Mutating a minibinder against an SRPBCC domain-containing protein

The target is an SRPBCC domain-containing protein from Rhodobacterales.

Target sequence: MTDQITPDTIKSERFLAAPPERVFQAWADREQRLEWDVPGNDWVIAEFQQDFREDGIETSRFGPEGDPVAESFGRFLNIDPPHRIVSAGVMRSASTGEVTSATMMTLHLEAEGDGTRLTLIDQSVFLGKGETADMRRHGWEEILDKLTRYIEQEGDE

Starting minibinder: GLTPTEREEIKMGLYFLASLLRKVREAIEAGEDPKEKIEEFLKQLRKRIALVEEILEEDAEREAAQ

Every structure and binding verdict here comes from computation, not experiment.

The first mutant carries Arg22Gln, in the binder's first helix, where arginine forms a salt bridge with target Glu142. If this mutation is made, the binder is predicted to bind worse, so the starting design remains the incumbent, the best so far. No reliable pose emerges, but neutral glutamine presumably cannot replace the charge pairing.

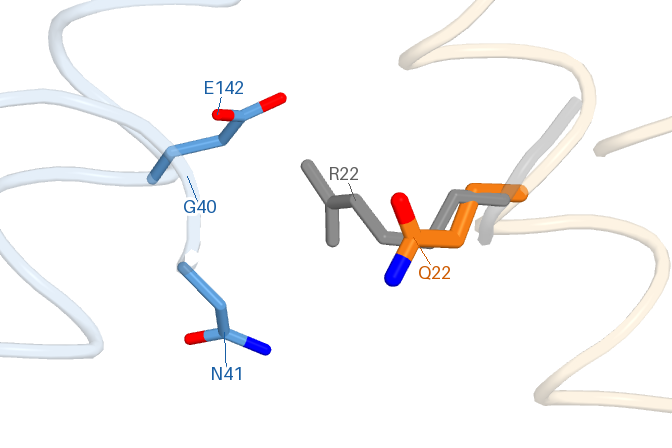
Arg22Gln near target Asn41 and Glu142, with the old side chain gray, the new one orange and target residues blue. In every panel, a dashed line is a polar contact in that particular model; the description keeps to bonds found in a majority of the models.

Tyr15Met replaces a first-helix ring that rests against target Trp43, Pro64 and Val69 and hydrogen-bonds to Asp67. The computed call is far worse binding, and the incumbent stays. The mutant's placement is uncertain; flexible methionine probably covers this hydrophobic patch less well than a flat ring.

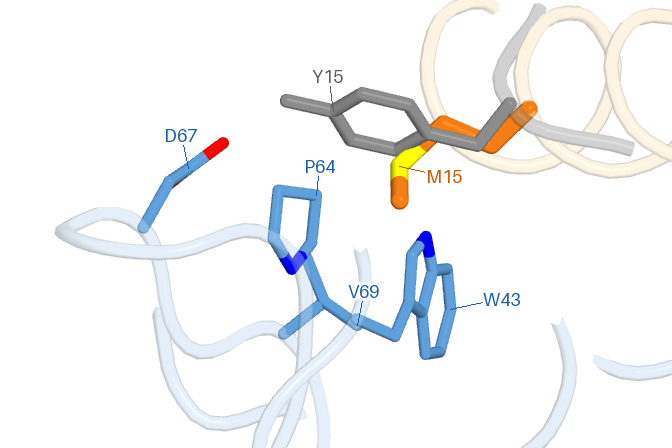
Tyr15Met laid onto the earlier pose, with target Trp43, Pro64, Asp67 and Val69.

Phe16Leu alters the next residue, which lies against target Asp134, Met135 and His138. Introducing it is expected to lower binding, and it is dropped. The new contacts cannot be trusted, though leucine may be too small to span the same surface.

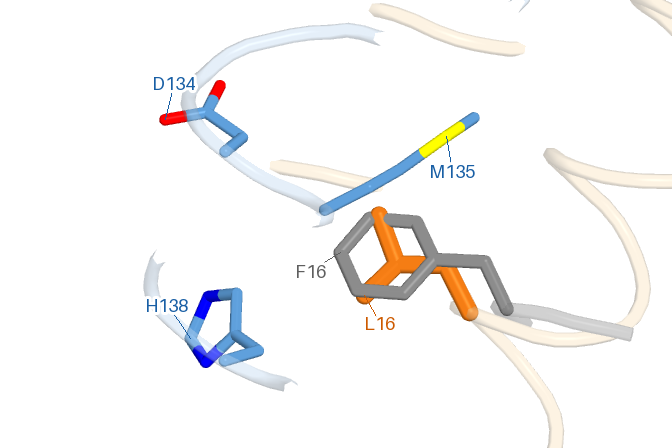
Phe16Leu with target Asp134, Met135 and His138.

Arg22Pro changes the partner of target Glu142, while Arg48Lys changes a second-helix residue that grazes target Thr132 and Met135. Against the incumbent, modelled binding is judged far worse, and neither is kept. No dependable complex results. Proline lacks the charge and tends to break helices, making it the likelier cause, although the two mutations are not separated.

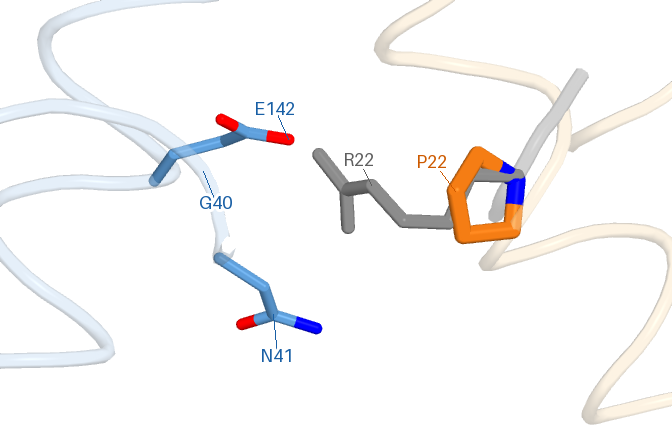
Arg22Pro laid onto the earlier pose, with target Gly40, Asn41 and Glu142.

Phe16Val and Arg22Tyr replace the ring beside target Met135 and His138 and the arginine paired with Glu142. Evaluated together, they greatly hurt predicted binding and are discarded. The pose is unresolved, but the result fits the earlier losses on removing either the ring or the charge.

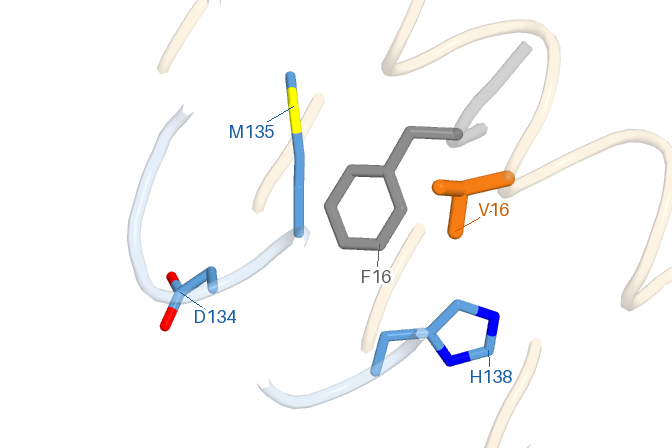
Phe16Val with target Asp134, Met135 and His138.

Leu20Thr and Gln44Lys involve both helices: the leucine touches target His138, and the glutamine hydrogen-bonds to target Asp134. With both made, the binder is predicted to bind far worse, and the incumbent stands. Without a credible pose, reduced nonpolar contact and a lost hydrogen bond are only candidate explanations.

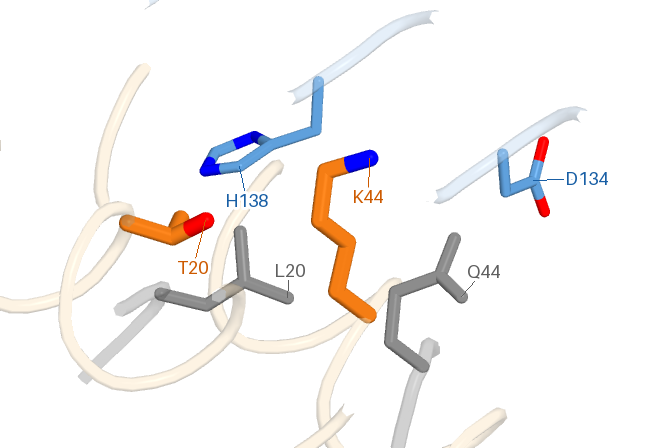
Gln44Lys and Leu20Thr with target Asp134 and His138.

Met12Trp comes with Arg48Phe. The methionine, in the first helix, touches target Val69, while the arginine only brushes target Thr132 and Met135. Introducing the pair is expected to raise binding, and this mutant becomes the incumbent. Trp12 spreads across target Val69, Ala70, Gly130, Glu131 and Met135, whereas Phe48 makes no lasting contact. Binder Glu8 gains contact with target Thr96, while binder Thr5 and Glu58 lose hydrogen bonds. The broad indole plausibly fills space that methionine leaves open, though neither mutation is tested alone.

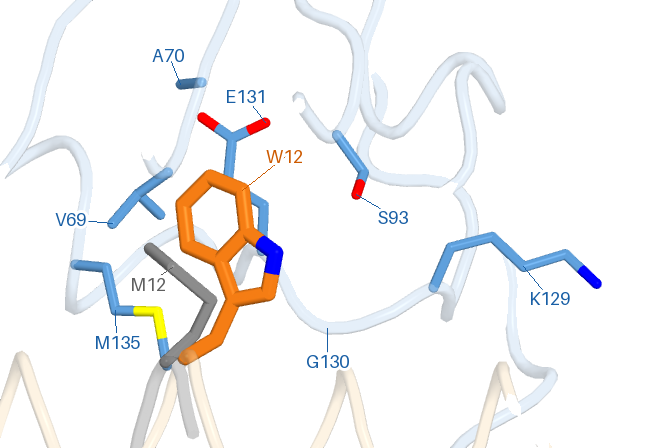
Met12Trp with target Val69, Ala70, Gly130, Glu131 and Met135.

Glu54Tyr changes a second-helix residue that just reaches target Met1. Compared with the incumbent, its modelled binding is judged about equivalent, so Glu54 stays. The tyrosine settles against Met1, while binder Tyr15 loses touch with target Trp43. Contact with a chain end, which is often mobile, may be worth little.

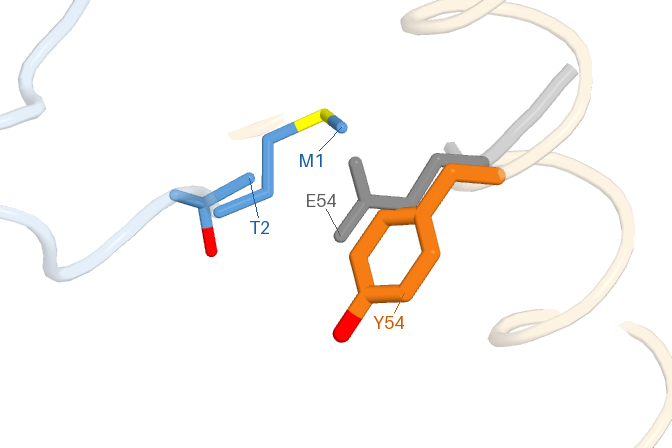
Glu54Tyr with target Met1 and Thr2.

Gln44Leu and Lys47Arg alter two second-helix partners of target Asp134, one supplying a hydrogen bond and the other a salt bridge. On evaluation, they sharply reduce predicted binding and are left behind. The mutant cannot be placed with confidence. Leucine's side chain cannot hydrogen-bond, and arginine presents its charge in a different geometry; either could matter.

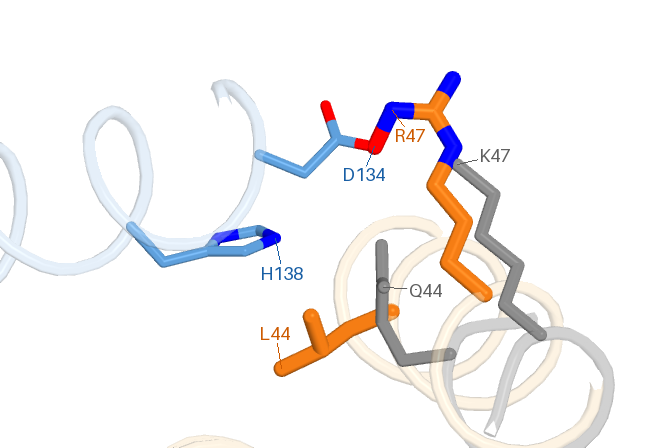
Gln44Leu and Lys47Arg with target Asp134 and His138.

Tyr15Trp enlarges the ring that meets target Trp43, Pro64 and Val69 and hydrogen-bonds to Asp67. If it is made, the binder is predicted to bind better, giving a new incumbent. The pose shifts, and Trp15 lies against target Pro39, Trp43, Met135, His138 and Gly139. Binder Trp12 trades target Ala70 for Trp43, and binder Lys11 reaches target Val69. The gain may owe as much to this reseating as to the larger ring itself.

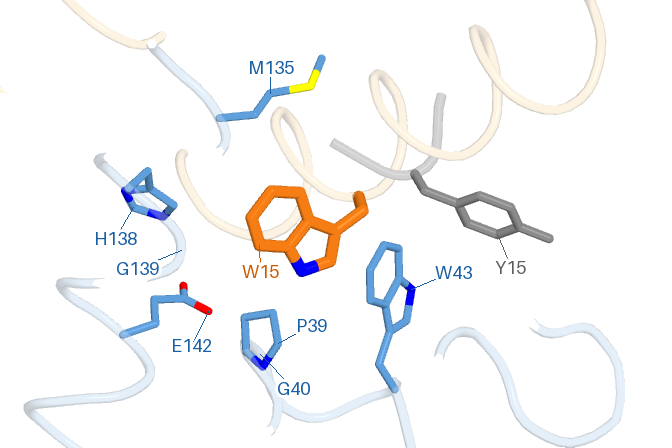
Tyr15Trp with target Pro39, Trp43, Met135, His138 and Gly139.

Glu8Gln and Ser19Phe both fall in the first helix. The glutamate hydrogen-bonds to target Ser93 and Ser95, and the serine to target His138 and Glu142. The computed call is better binding, and both are carried forward. Gln8 hydrogen-bonds to target Ser93, Thr96, Glu98 and the backbone of Lys129, while Phe19 covers His138 and Glu142. Binder Thr5 regains its hydrogen bond to target Glu98, and Trp15 exchanges target Pro39 for Val69. A neutral amide probably suits the acidic Glu98 better than a carboxylate does, and the new ring may bury more surface, but their shares are unknown.

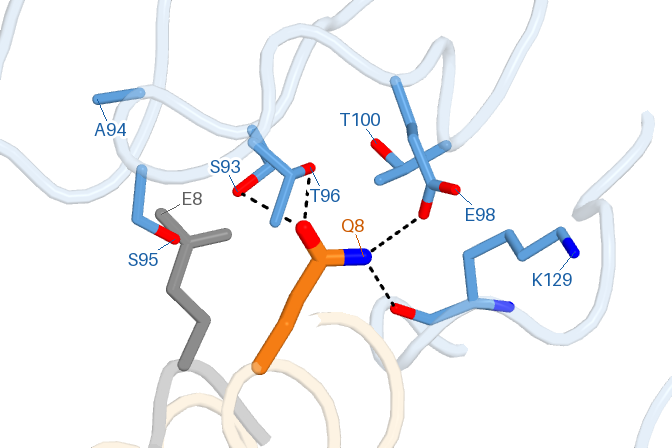
Glu8Gln with target Ser93, Ser95, Thr96, Glu98 and Lys129.

Trp15Tyr restores the original residue where tryptophan now contacts target Trp43, Pro64 and Val69. Introducing it is expected to leave binding about the same, and Trp15 is retained. Tyrosine touches the same residues and recovers the hydrogen bond to target Asp67. Tryptophan's earlier advantage therefore seems to depend on the surrounding sequence and pose.

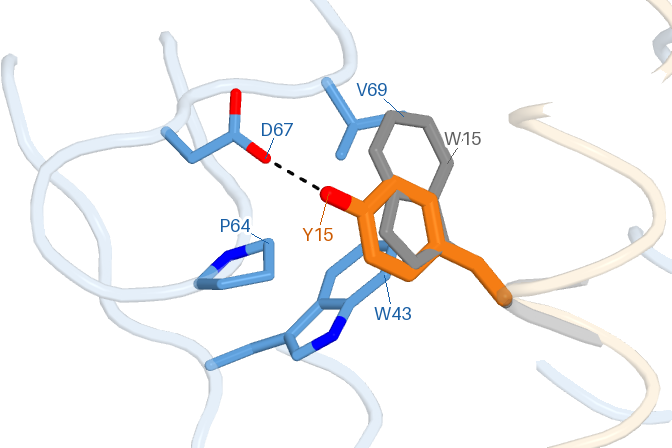
Trp15Tyr with target Trp43, Pro64, Asp67 and Val69.

Phe16Leu returns alongside Glu58Leu. The phenylalanine still meets target Asp134, Met135 and His138, while the second-helix glutamate has no stable target partner. Set against the incumbent, modelled binding is judged far worse, and both are rejected. Leu16 keeps Met135 and His138 but loses Asp134, and Leu58 finds no partner either. The salt bridge from binder Lys23 to target Glu142 is among the other losses. The earlier single mutant suggests that removing the ring contributes, although Glu58Leu may add to the cost.

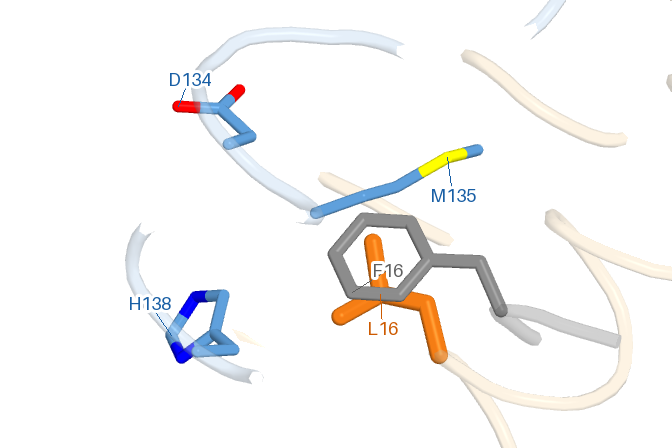
Phe16Leu beside target Asp134, Met135 and His138.

Glu9Asp shortens a first-helix side chain lying on target Lys129 and Gly130, and Trp12Met replaces the indole touching target Val69, Ala70, Gly130, Glu131 and Met135. Assessed together, they hurt predicted binding, and the incumbent holds. Asp9 hydrogen-bonds to the backbone of Gly130, but Met12 retains only Val69 and Met135, and binder Gln8 loses its hydrogen bond to target Ser93. Thinner packing at position 12 is a plausible cause, though it is not isolated.

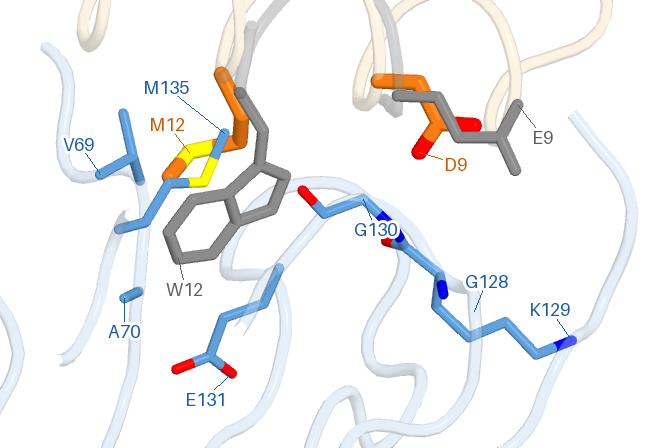
Trp12Met and Glu9Asp with target Val69, Ala70, Lys129, Gly130 and Met135.

Glu9Met changes only that glutamate beside target Lys129 and Gly130. With this mutation, the binder is predicted to bind better and becomes the incumbent. Methionine touches the same loop residues, so the contacts do not explain the gain. An uncharged side chain may simply cost less to withdraw from water.

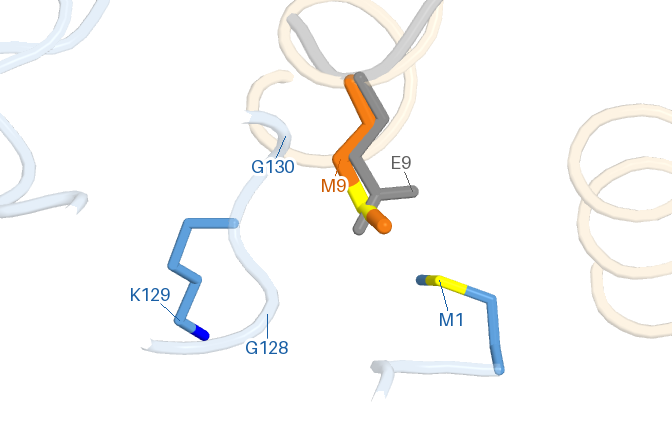
Glu9Met with target Met1, Gly128, Lys129 and Gly130.

Gln8Met replaces the amide bonded to target Ser93, Thr96, Glu98 and Lys129, and Glu40Ile replaces a second-helix residue hydrogen-bonded to target His138. The computed call is worse binding, and neither is adopted. Met8 lies against the same residues plus target Thr100, and Ile40 still touches His138, but the hydrogen bonds at both positions vanish. Nonpolar contact apparently fails to compensate at one site or both.

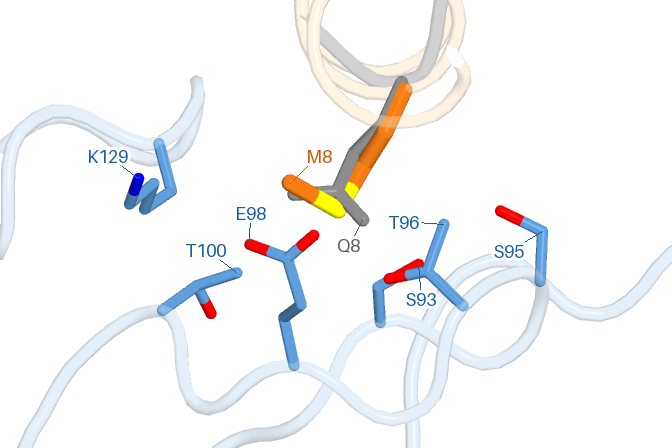
Gln8Met with target Ser93, Thr96, Glu98, Thr100 and Lys129.

The best design overall carries Glu8Gln, Glu9Met, Met12Trp, Tyr15Trp, Ser19Phe and Arg48Phe. It is predicted to bind far better than the starting design, with a confidently modelled interface.

Final minibinder: GLTPTERQMIKWGLWFLAFLLRKVREAIEAGEDPKEKIEEFLKQLRKFIALVEEILEEDAEREAAQ

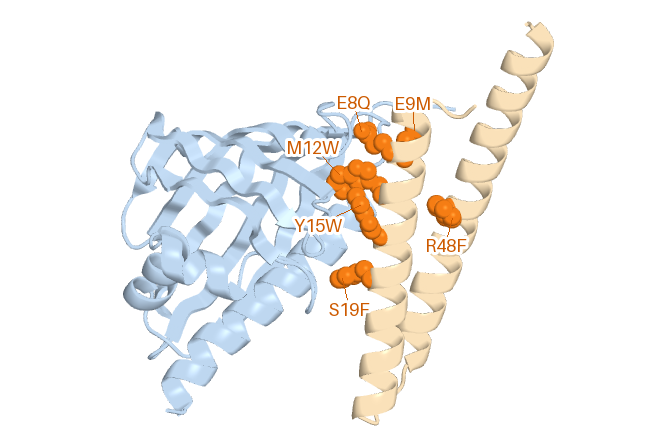
The final complex, with the target pale blue, the binder pale orange and side chains that differ from the start as orange spheres.

The predictions favor a binder whose first helix presents an aromatic face: tryptophan at 12 between target Val69 and Met135, tryptophan or tyrosine at 15 against Trp43 and Val69, and phenylalanine at 16 against Asp134, Met135 and His138. They also favor methionine at 9, beside target Lys129 and Gly130, and the combination of hydrogen-bonding glutamine at 8 with phenylalanine at 19. Support for positions 8, 12 and 19 comes only from paired mutations.

Around that face, the favored design keeps polar partners: binder Arg22 and Lys23 for target Glu142, Lys11 for target Asp67, and Gln44 and Lys47 for target Asp134. The predictions argue against giving up the rings at 15 and 16, removing the charge or placing proline at 22, and, less certainly, trading the hydrogen bonds at 8, 40 and 44 for nonpolar side chains.